# Designing a minibinder against a secreted Nonomuraea protein

How can a helical binder cover exposed aromatic side chains while also accommodating charged groups and loop backbone? That is the problem posed by this secreted protein from Nonomuraea, whose strands present tyrosine, histidine and tryptophan alongside lysine and arginine. All structures and binding effects here are computed, not measured.

Target sequence: MIRSSNGAARVGSLRRVLATAANSALLAAVAATVTSTPVSAASASAACTWRTVETRNFASNNAWLKLKVNGCGKVYMQAWWPPNKKFKCSIYSESGQKLNSFTVNANGCTSNEISVGSKKVYAHVWVTDLYTGKFLATANTSFYRAD

Starting 94-residue minibinder: DEDERQQRGLKGLIAQMVEQLASSEGEEMDNIFDSAIEFIEMYIETVKSQAERKGYPGAAAKIKQLEALLAFFKANKGNKRVVLAKKRAIIRAL

A model of the two together, with the target as the first chain:
């Protein structure tokens, strides 16, 4: 059962590193310049910082699944299990709305960043053998807000 | 046990989707039905996989029960009232 492929498949990407907001939001000098004006200080201090809210080890600790949030309503997920795997990787809202889903013929996945607002979300993986298509393991995270 | 952990996870996700149906409408409700159907299919696959690899006491009965649940969700897709009326029975069957 292949739901969505080709979309956002990115293997081994470390997109969370500084690419999102950390560099552009840390202009504390603006806050010091306009100490009588709260708007500049709020803008300079409102950096979105990526963090891993859960790492779920599975398949007898041979595999892992991570859910990452930035505190500003964005998330992405990653997973890893070498070798010879096919990954179906998904992010759902707590109600079961499929917010992102994709399949890759690879030993892991990295999703695009998506905006989820104030919703609680979780990551899910379904892993099969690349060559036989046989089911190997599945895992999901708990529910987290990204804001 | 890895198989138990996987199945407990799927049961919890399906149960949460049933709980959330009450406040859902329209396209959101239809999407929740689609997700629940997919996760019930996954649950059946995990039971079959365990039965094949290391045995599962009562596997045939459990699979038949889950297949009946799957058929119920498919037949009543879009009709949250029918599904919610059977909520306790659904949770017990998981």

Each round makes replacements in the parent, the best binder so far.

## Round 1

Problem: Is M17S/E45W/T46L favourable for binding?

Solution: No, it is predicted to be highly unfavourable. In the parent, Met17 on helix 1 rests against target Gly96, while Glu45 and Thr46 on helix 2 meet target Trp126 and Phe135. The variant has no reliable pose, leaving the cause unresolved.

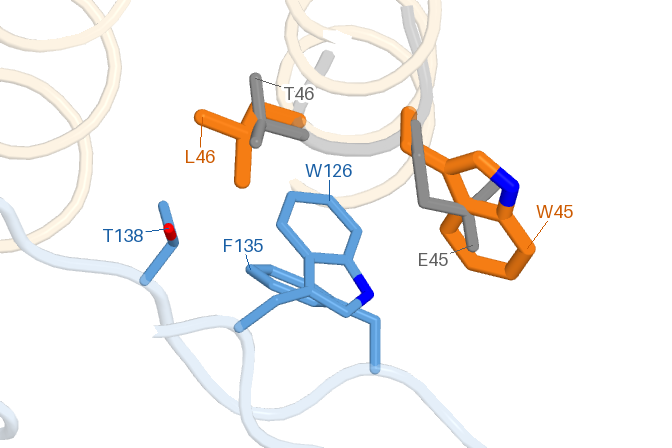
T46L and E45W near target Trp126, Phe135 and Thr138, with old side chains gray, new ones orange and target residues blue. Only one of the repeated predictions is pictured each time, with dashes for its possible hydrogen bonds; some don't hold up in repeat predictions, and the text doesn't count them.

## Round 2

Problem: Which binds more tightly, T46L/Q50W or the parent?

Solution: The variant, by prediction, and it becomes the parent. Leu46 gives up threonine's contact with target Trp126 but keeps Phe135, a plausible partner for a nonpolar side chain. Position 50 makes no lasting contact before or after. Binder Arg5 and Gln16 also gain hydrogen bonds to target backbone, so the credit is uncertain.

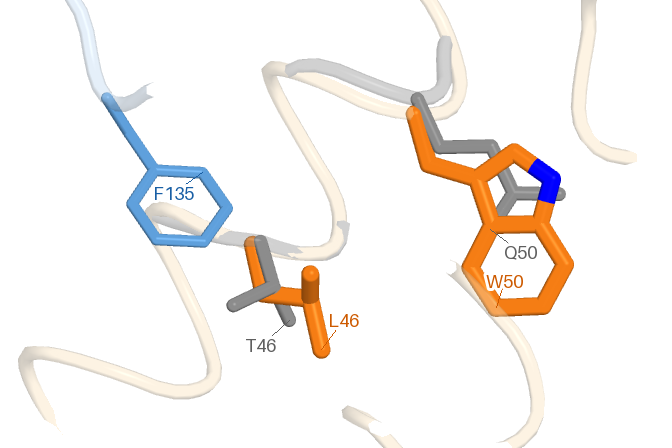
T46L and Q50W with target Phe135, the old binder overlaid on the new pose.

## Round 3

Problem: What happens to binding with N31E/S35R?

Solution: Predicted binding improves, and both replacements carry forward. On helix 2, Glu31 settles against target Gln97, which asparagine only grazed. Arg35 keeps serine's hydrogen bond to the target's Gly96 backbone and adds packing against Tyr92, Gly96 and Lys98, perhaps offsetting repulsion from that lysine.

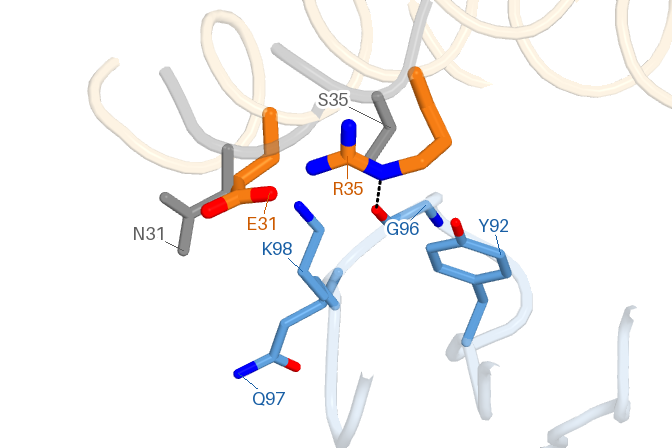
S35R and N31E beside target Tyr92, Gly96, Gln97 and Lys98.

## Round 4

Problem: True or false: E2R/M17F/I32Y strengthens binding.

Solution: False; predicted binding is much weaker, with no dependable pose. Parent Glu2 hydrogen-bonds to the backbone of target Ala59 and Ser60, while Met17 and, marginally, Ile32 touch the target's Ser95 loop. Two aromatic rings might crowd that loop.

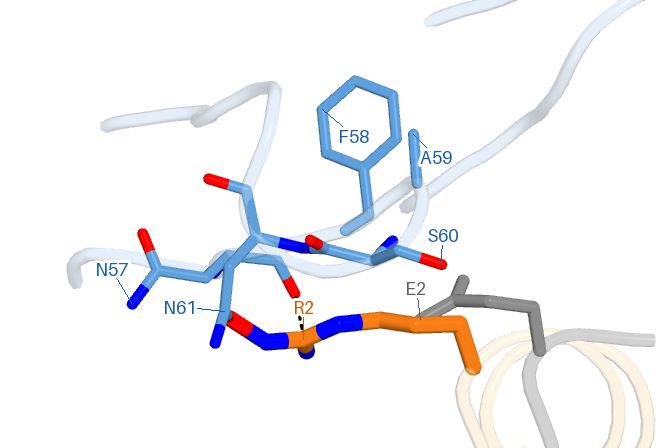
E2R beside target Asn57, Phe58, Ala59, Ser60 and Asn61.

## Round 5

Problem: Evaluate the effect of G9D/Q20S/R35S on affinity.

Solution: Predicted affinity increases, giving a new parent. On helix 1, Gly9 only skimmed target Asn140, whereas Asp9 forms a salt bridge with target Arg56. Ser20 keeps target Ser95 but releases Glu94. Restoring Ser35 sacrifices packing, preserves the backbone hydrogen bond and removes a positive charge near target Lys98. Better charge matching may explain the gain.

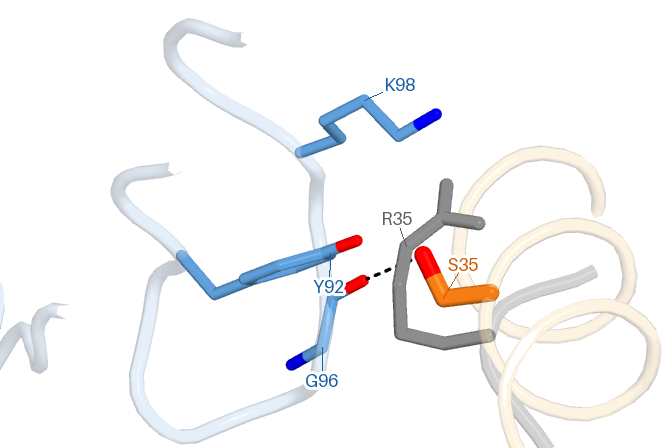
R35S beside target Tyr92, Gly96 and Lys98.

## Round 6

Problem: Could you say whether D9N/Q16I favours binding?

Solution: It is predicted to be neutral, so the parent stays. Asn9 trades the Arg56 salt bridge for a hydrogen bond to target Asn140. Ile16 keeps target Phe143 but loses Glu94. A new salt bridge between binder Glu52 and target Lys134 may compensate.

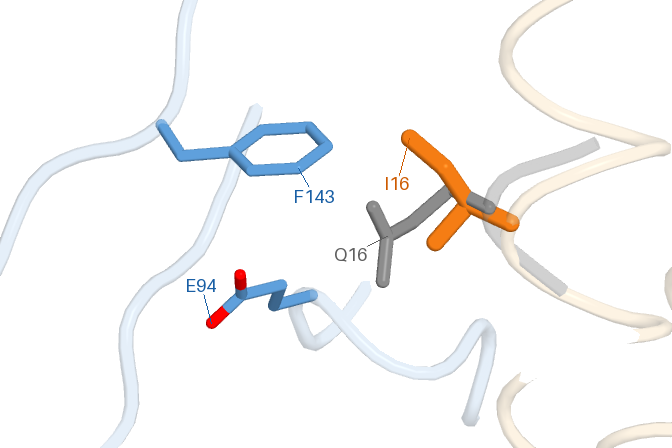
Q16I near target Glu94 and Phe143.

## Round 7

Problem: Compare I32Y/E45K with the parent: which binds more tightly?

Solution: The parent, by a wide predicted margin. Its Ile32 lies against target Ser95 and its Glu45 against Trp126, but the variant cannot be placed with confidence. Both variants containing Tyr32 fare badly, hinting at limited room beside the loop.

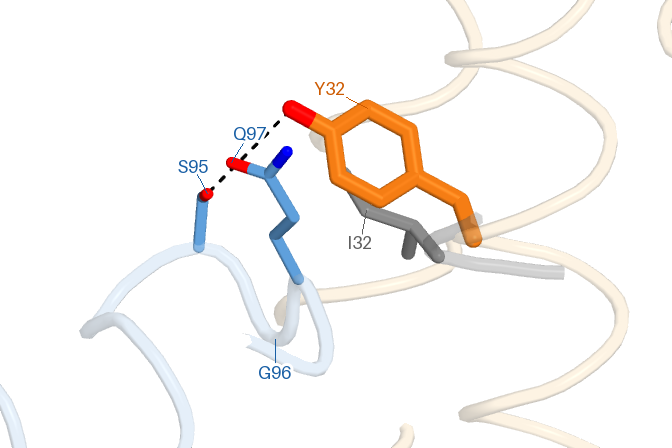
I32Y beside target Ser95, Gly96 and Gln97.

## Round 8

Problem: How does binding respond to L13V/F39Y/E45K?

Solution: Predicted binding deteriorates. Leu13 spans target Tyr122, Asn140 and Phe143; the shorter valine reaches only Tyr122. Tyr39 retains target Tyr92 and His124 and adds a hydrogen bond to Tyr122, while Lys45 still meets Trp126. Lost packing is a plausible cause, though the charge reversal could contribute.

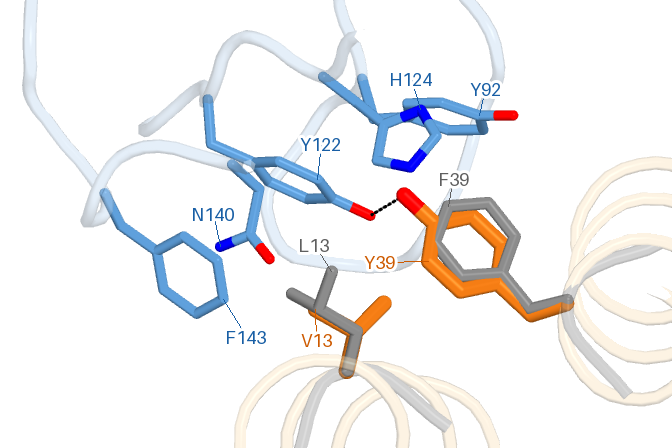
F39Y and L13V among target Tyr92, Tyr122, His124, Asn140 and Phe143.

## Round 9

Problem: True or false: F39M/L46A strengthens binding.

Solution: False; predicted binding is essentially unchanged, and the parent remains. Flexible Met39 covers target Tyr92 and His124 as phenylalanine does, and Ala46 still touches target Phe135. Neither a ring at 39 nor bulk at 46 appears essential.

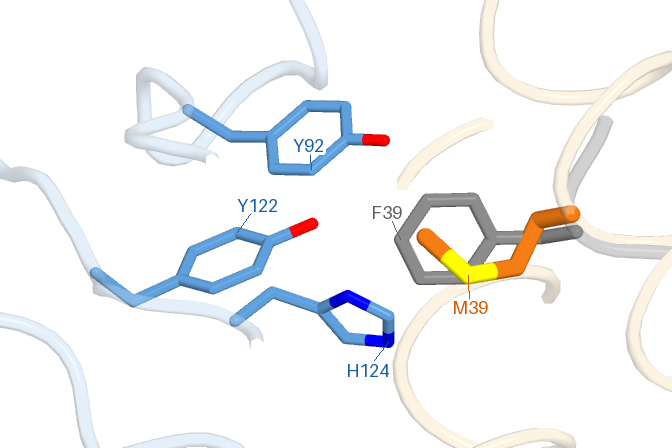
F39M near target Tyr92, Tyr122 and His124.

## Round 10

Problem: Assess how S20G/F39I affects affinity.

Solution: Predicted affinity shows no discernible change, so neither replacement is kept. Gly20 largely loses target Ser95, and Ile39 only brushes Tyr92 and His124. Binder Met17 and Ser35 now pack against Tyr92, possibly compensating.

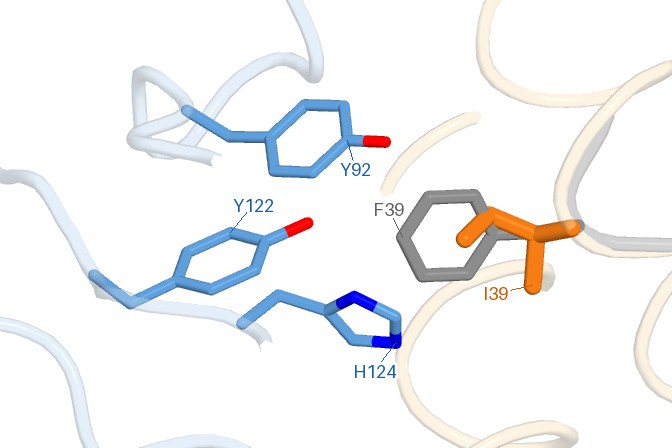
F39I near target Tyr92, Tyr122 and His124.

## Round 11

Problem: Is D9N/E31P a favourable change?

Solution: No, the prediction is unfavourable. Asn9 again exchanges target Arg56 for Asn140. Pro31 loses glutamate's hydrogen bond and most of its packing with target Gln97, and may distort helix 2. Binder Glu28 also lets go of target Ser95 and Gln97. Since round 6 tolerates Asn9, these loop losses look important.

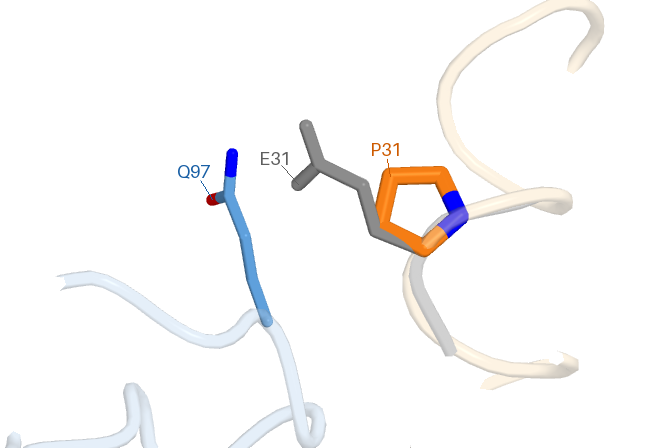
E31P beside target Gln97.

## Round 12

Problem: Which holds the target more tightly, Q16R/V82A or the parent?

Solution: Neither; they are predicted to be equivalent, and the parent stays. Arg16 keeps glutamine's packing with target Glu94 and Phe143 and adds a salt bridge to Glu94. Position 82, on helix 4, has no sustained target contact either way. The contacts do not explain why the bridge brings no gain.

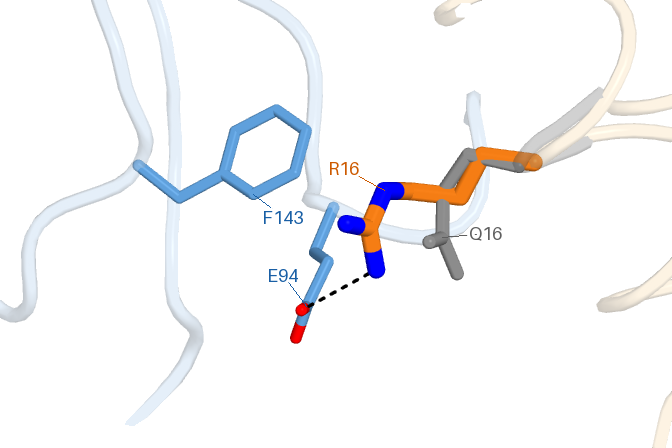
Q16R near target Glu94 and Phe143.

## Round 13

Problem: What happens when the binder carries E2F/Q6M/S35W?

Solution: Predicted binding deteriorates sharply, and no convincing pose emerges. Parent Glu2, Gln6 and Ser35 hydrogen-bond to target backbone at Ala59 and Ser60, Thr138, and Gly96, respectively. Larger or less polar side chains may disrupt these bonds, but their individual effects are unknown.

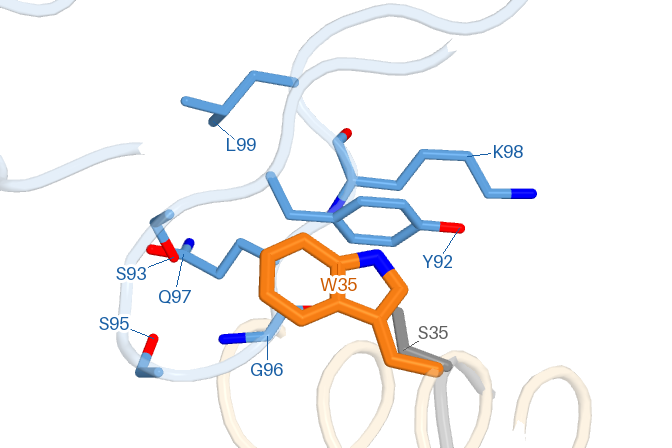
S35W overlaid on the earlier design's pose, near target Tyr92, Ser95, Gly96 and Lys98.

## Round 14

Problem: True or false: E2A/I32V strengthens binding.

Solution: False; predicted binding stays about level, leaving the parent in place. Ala2 abandons target Ala59 and Ser60, while the smaller Val32 still meets Ser95. Glu2's hydrogen bonds therefore seem dispensable, and their loss alone is unlikely to explain rounds 4 and 13.

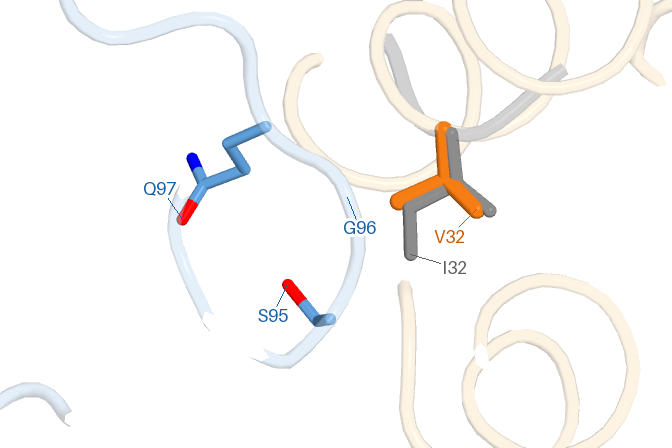
I32V beside target Ser95, Gly96 and Gln97.

## Round 15

Problem: Evaluate the effect of D9H/M17Y on affinity.

Solution: Predicted affinity falls steeply. His9 swaps the Arg56 salt bridge for a hydrogen bond to target Asn140. Tyr17 keeps target Gly96, adds Ser95 and hydrogen-bonds to Tyr122. However, binder Glu28 loses its bond to Ser95 and Glu31 its packing on Gln97, suggesting that the ring may unsettle the loop contacts.

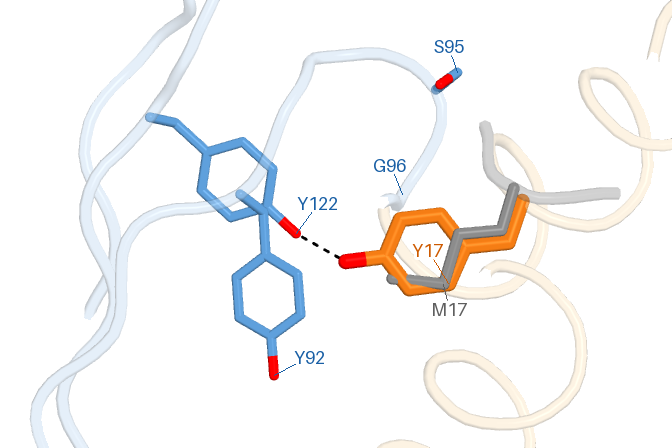
M17Y among target Tyr92, Ser95, Gly96 and Tyr122.

## Round 16

Problem: Would L13D/E38M favour binding?

Solution: No, it is predicted to be strongly unfavourable, with no trustworthy pose. Aspartate puts a charge where leucine packs against target Tyr122, Asn140 and Phe143. Methionine cannot reproduce Glu38's salt bridges to target Lys88 and Lys98. Either could be costly.

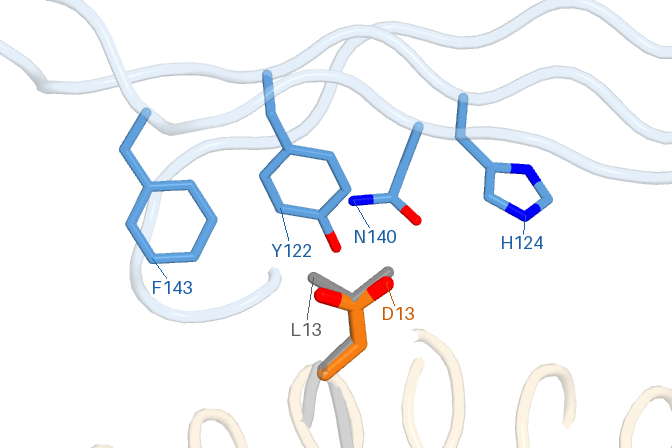
L13D overlaid on the earlier design's pose, near target Tyr122, His124, Asn140 and Phe143.

## Round 17

Problem: Compare D9N/E28M with the parent: which binds more tightly?

Solution: The parent, according to the prediction. Asn9 again turns from target Arg56 to Asn140. Met28 keeps target Gln97 but loses the hydrogen bond to Ser95, and binder Glu31 loses its Gln97 packing. As in round 11, weakened loop contacts may be responsible.

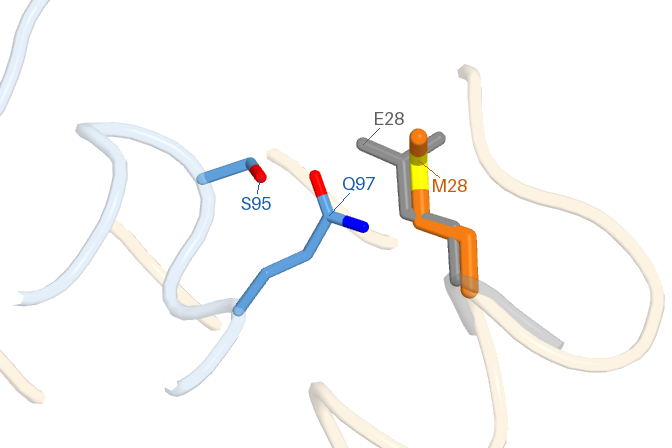
E28M beside target Ser95 and Gln97.

## What the target wants

The best design comes from round 5 and carries G9D/Q20S/N31E/T46L/Q50W. It has a confidently modelled interface and is predicted to bind far better than the start.

Final sequence: DEDERQQRDLKGLIAQMVESLASSEGEEMDEIFDSAIEFIEMYIELVKSWAERKGYPGAAAKIKQLEALLAFFKANKGNKRVVLAKKRAIIRAL

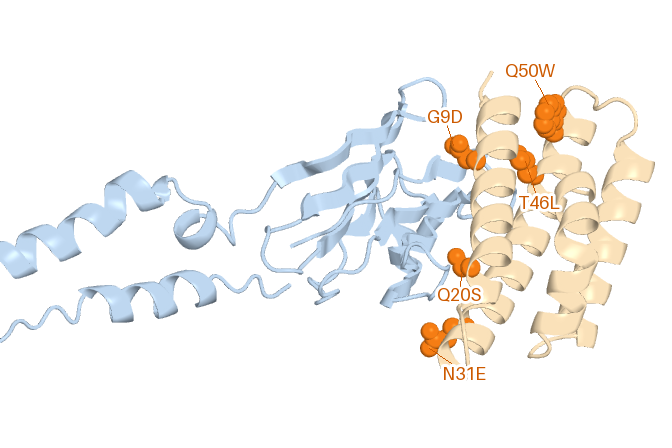
The final complex, with target pale blue, binder pale orange and side chains that differ from the start as orange spheres.

The predictions favor a nonpolar core: Leu13 across target Tyr122, Asn140 and Phe143, with Phe39 and Met42 covering target Tyr92, His124 and Trp126. They favor acids around it, with Asp9 facing target Arg56 and Glu38 facing Lys88 and Lys98. Along the target's Ser95–Gln97 loop, they favor hydrogen bonds from Glu28, Glu31 and Ser35, with non-aromatic packing from Met17 and Ile32. Binder positions 2, 16, 20, 39 and 46 tolerate some variation.

Designs predicted to bind worse carry aromatic rings at 17, 32 or 35, a shortened or charged residue at 13, proline at 31, or replacements for the glutamates at 28, 38 or 45. These are best avoided, though each was tested only alongside other replacements.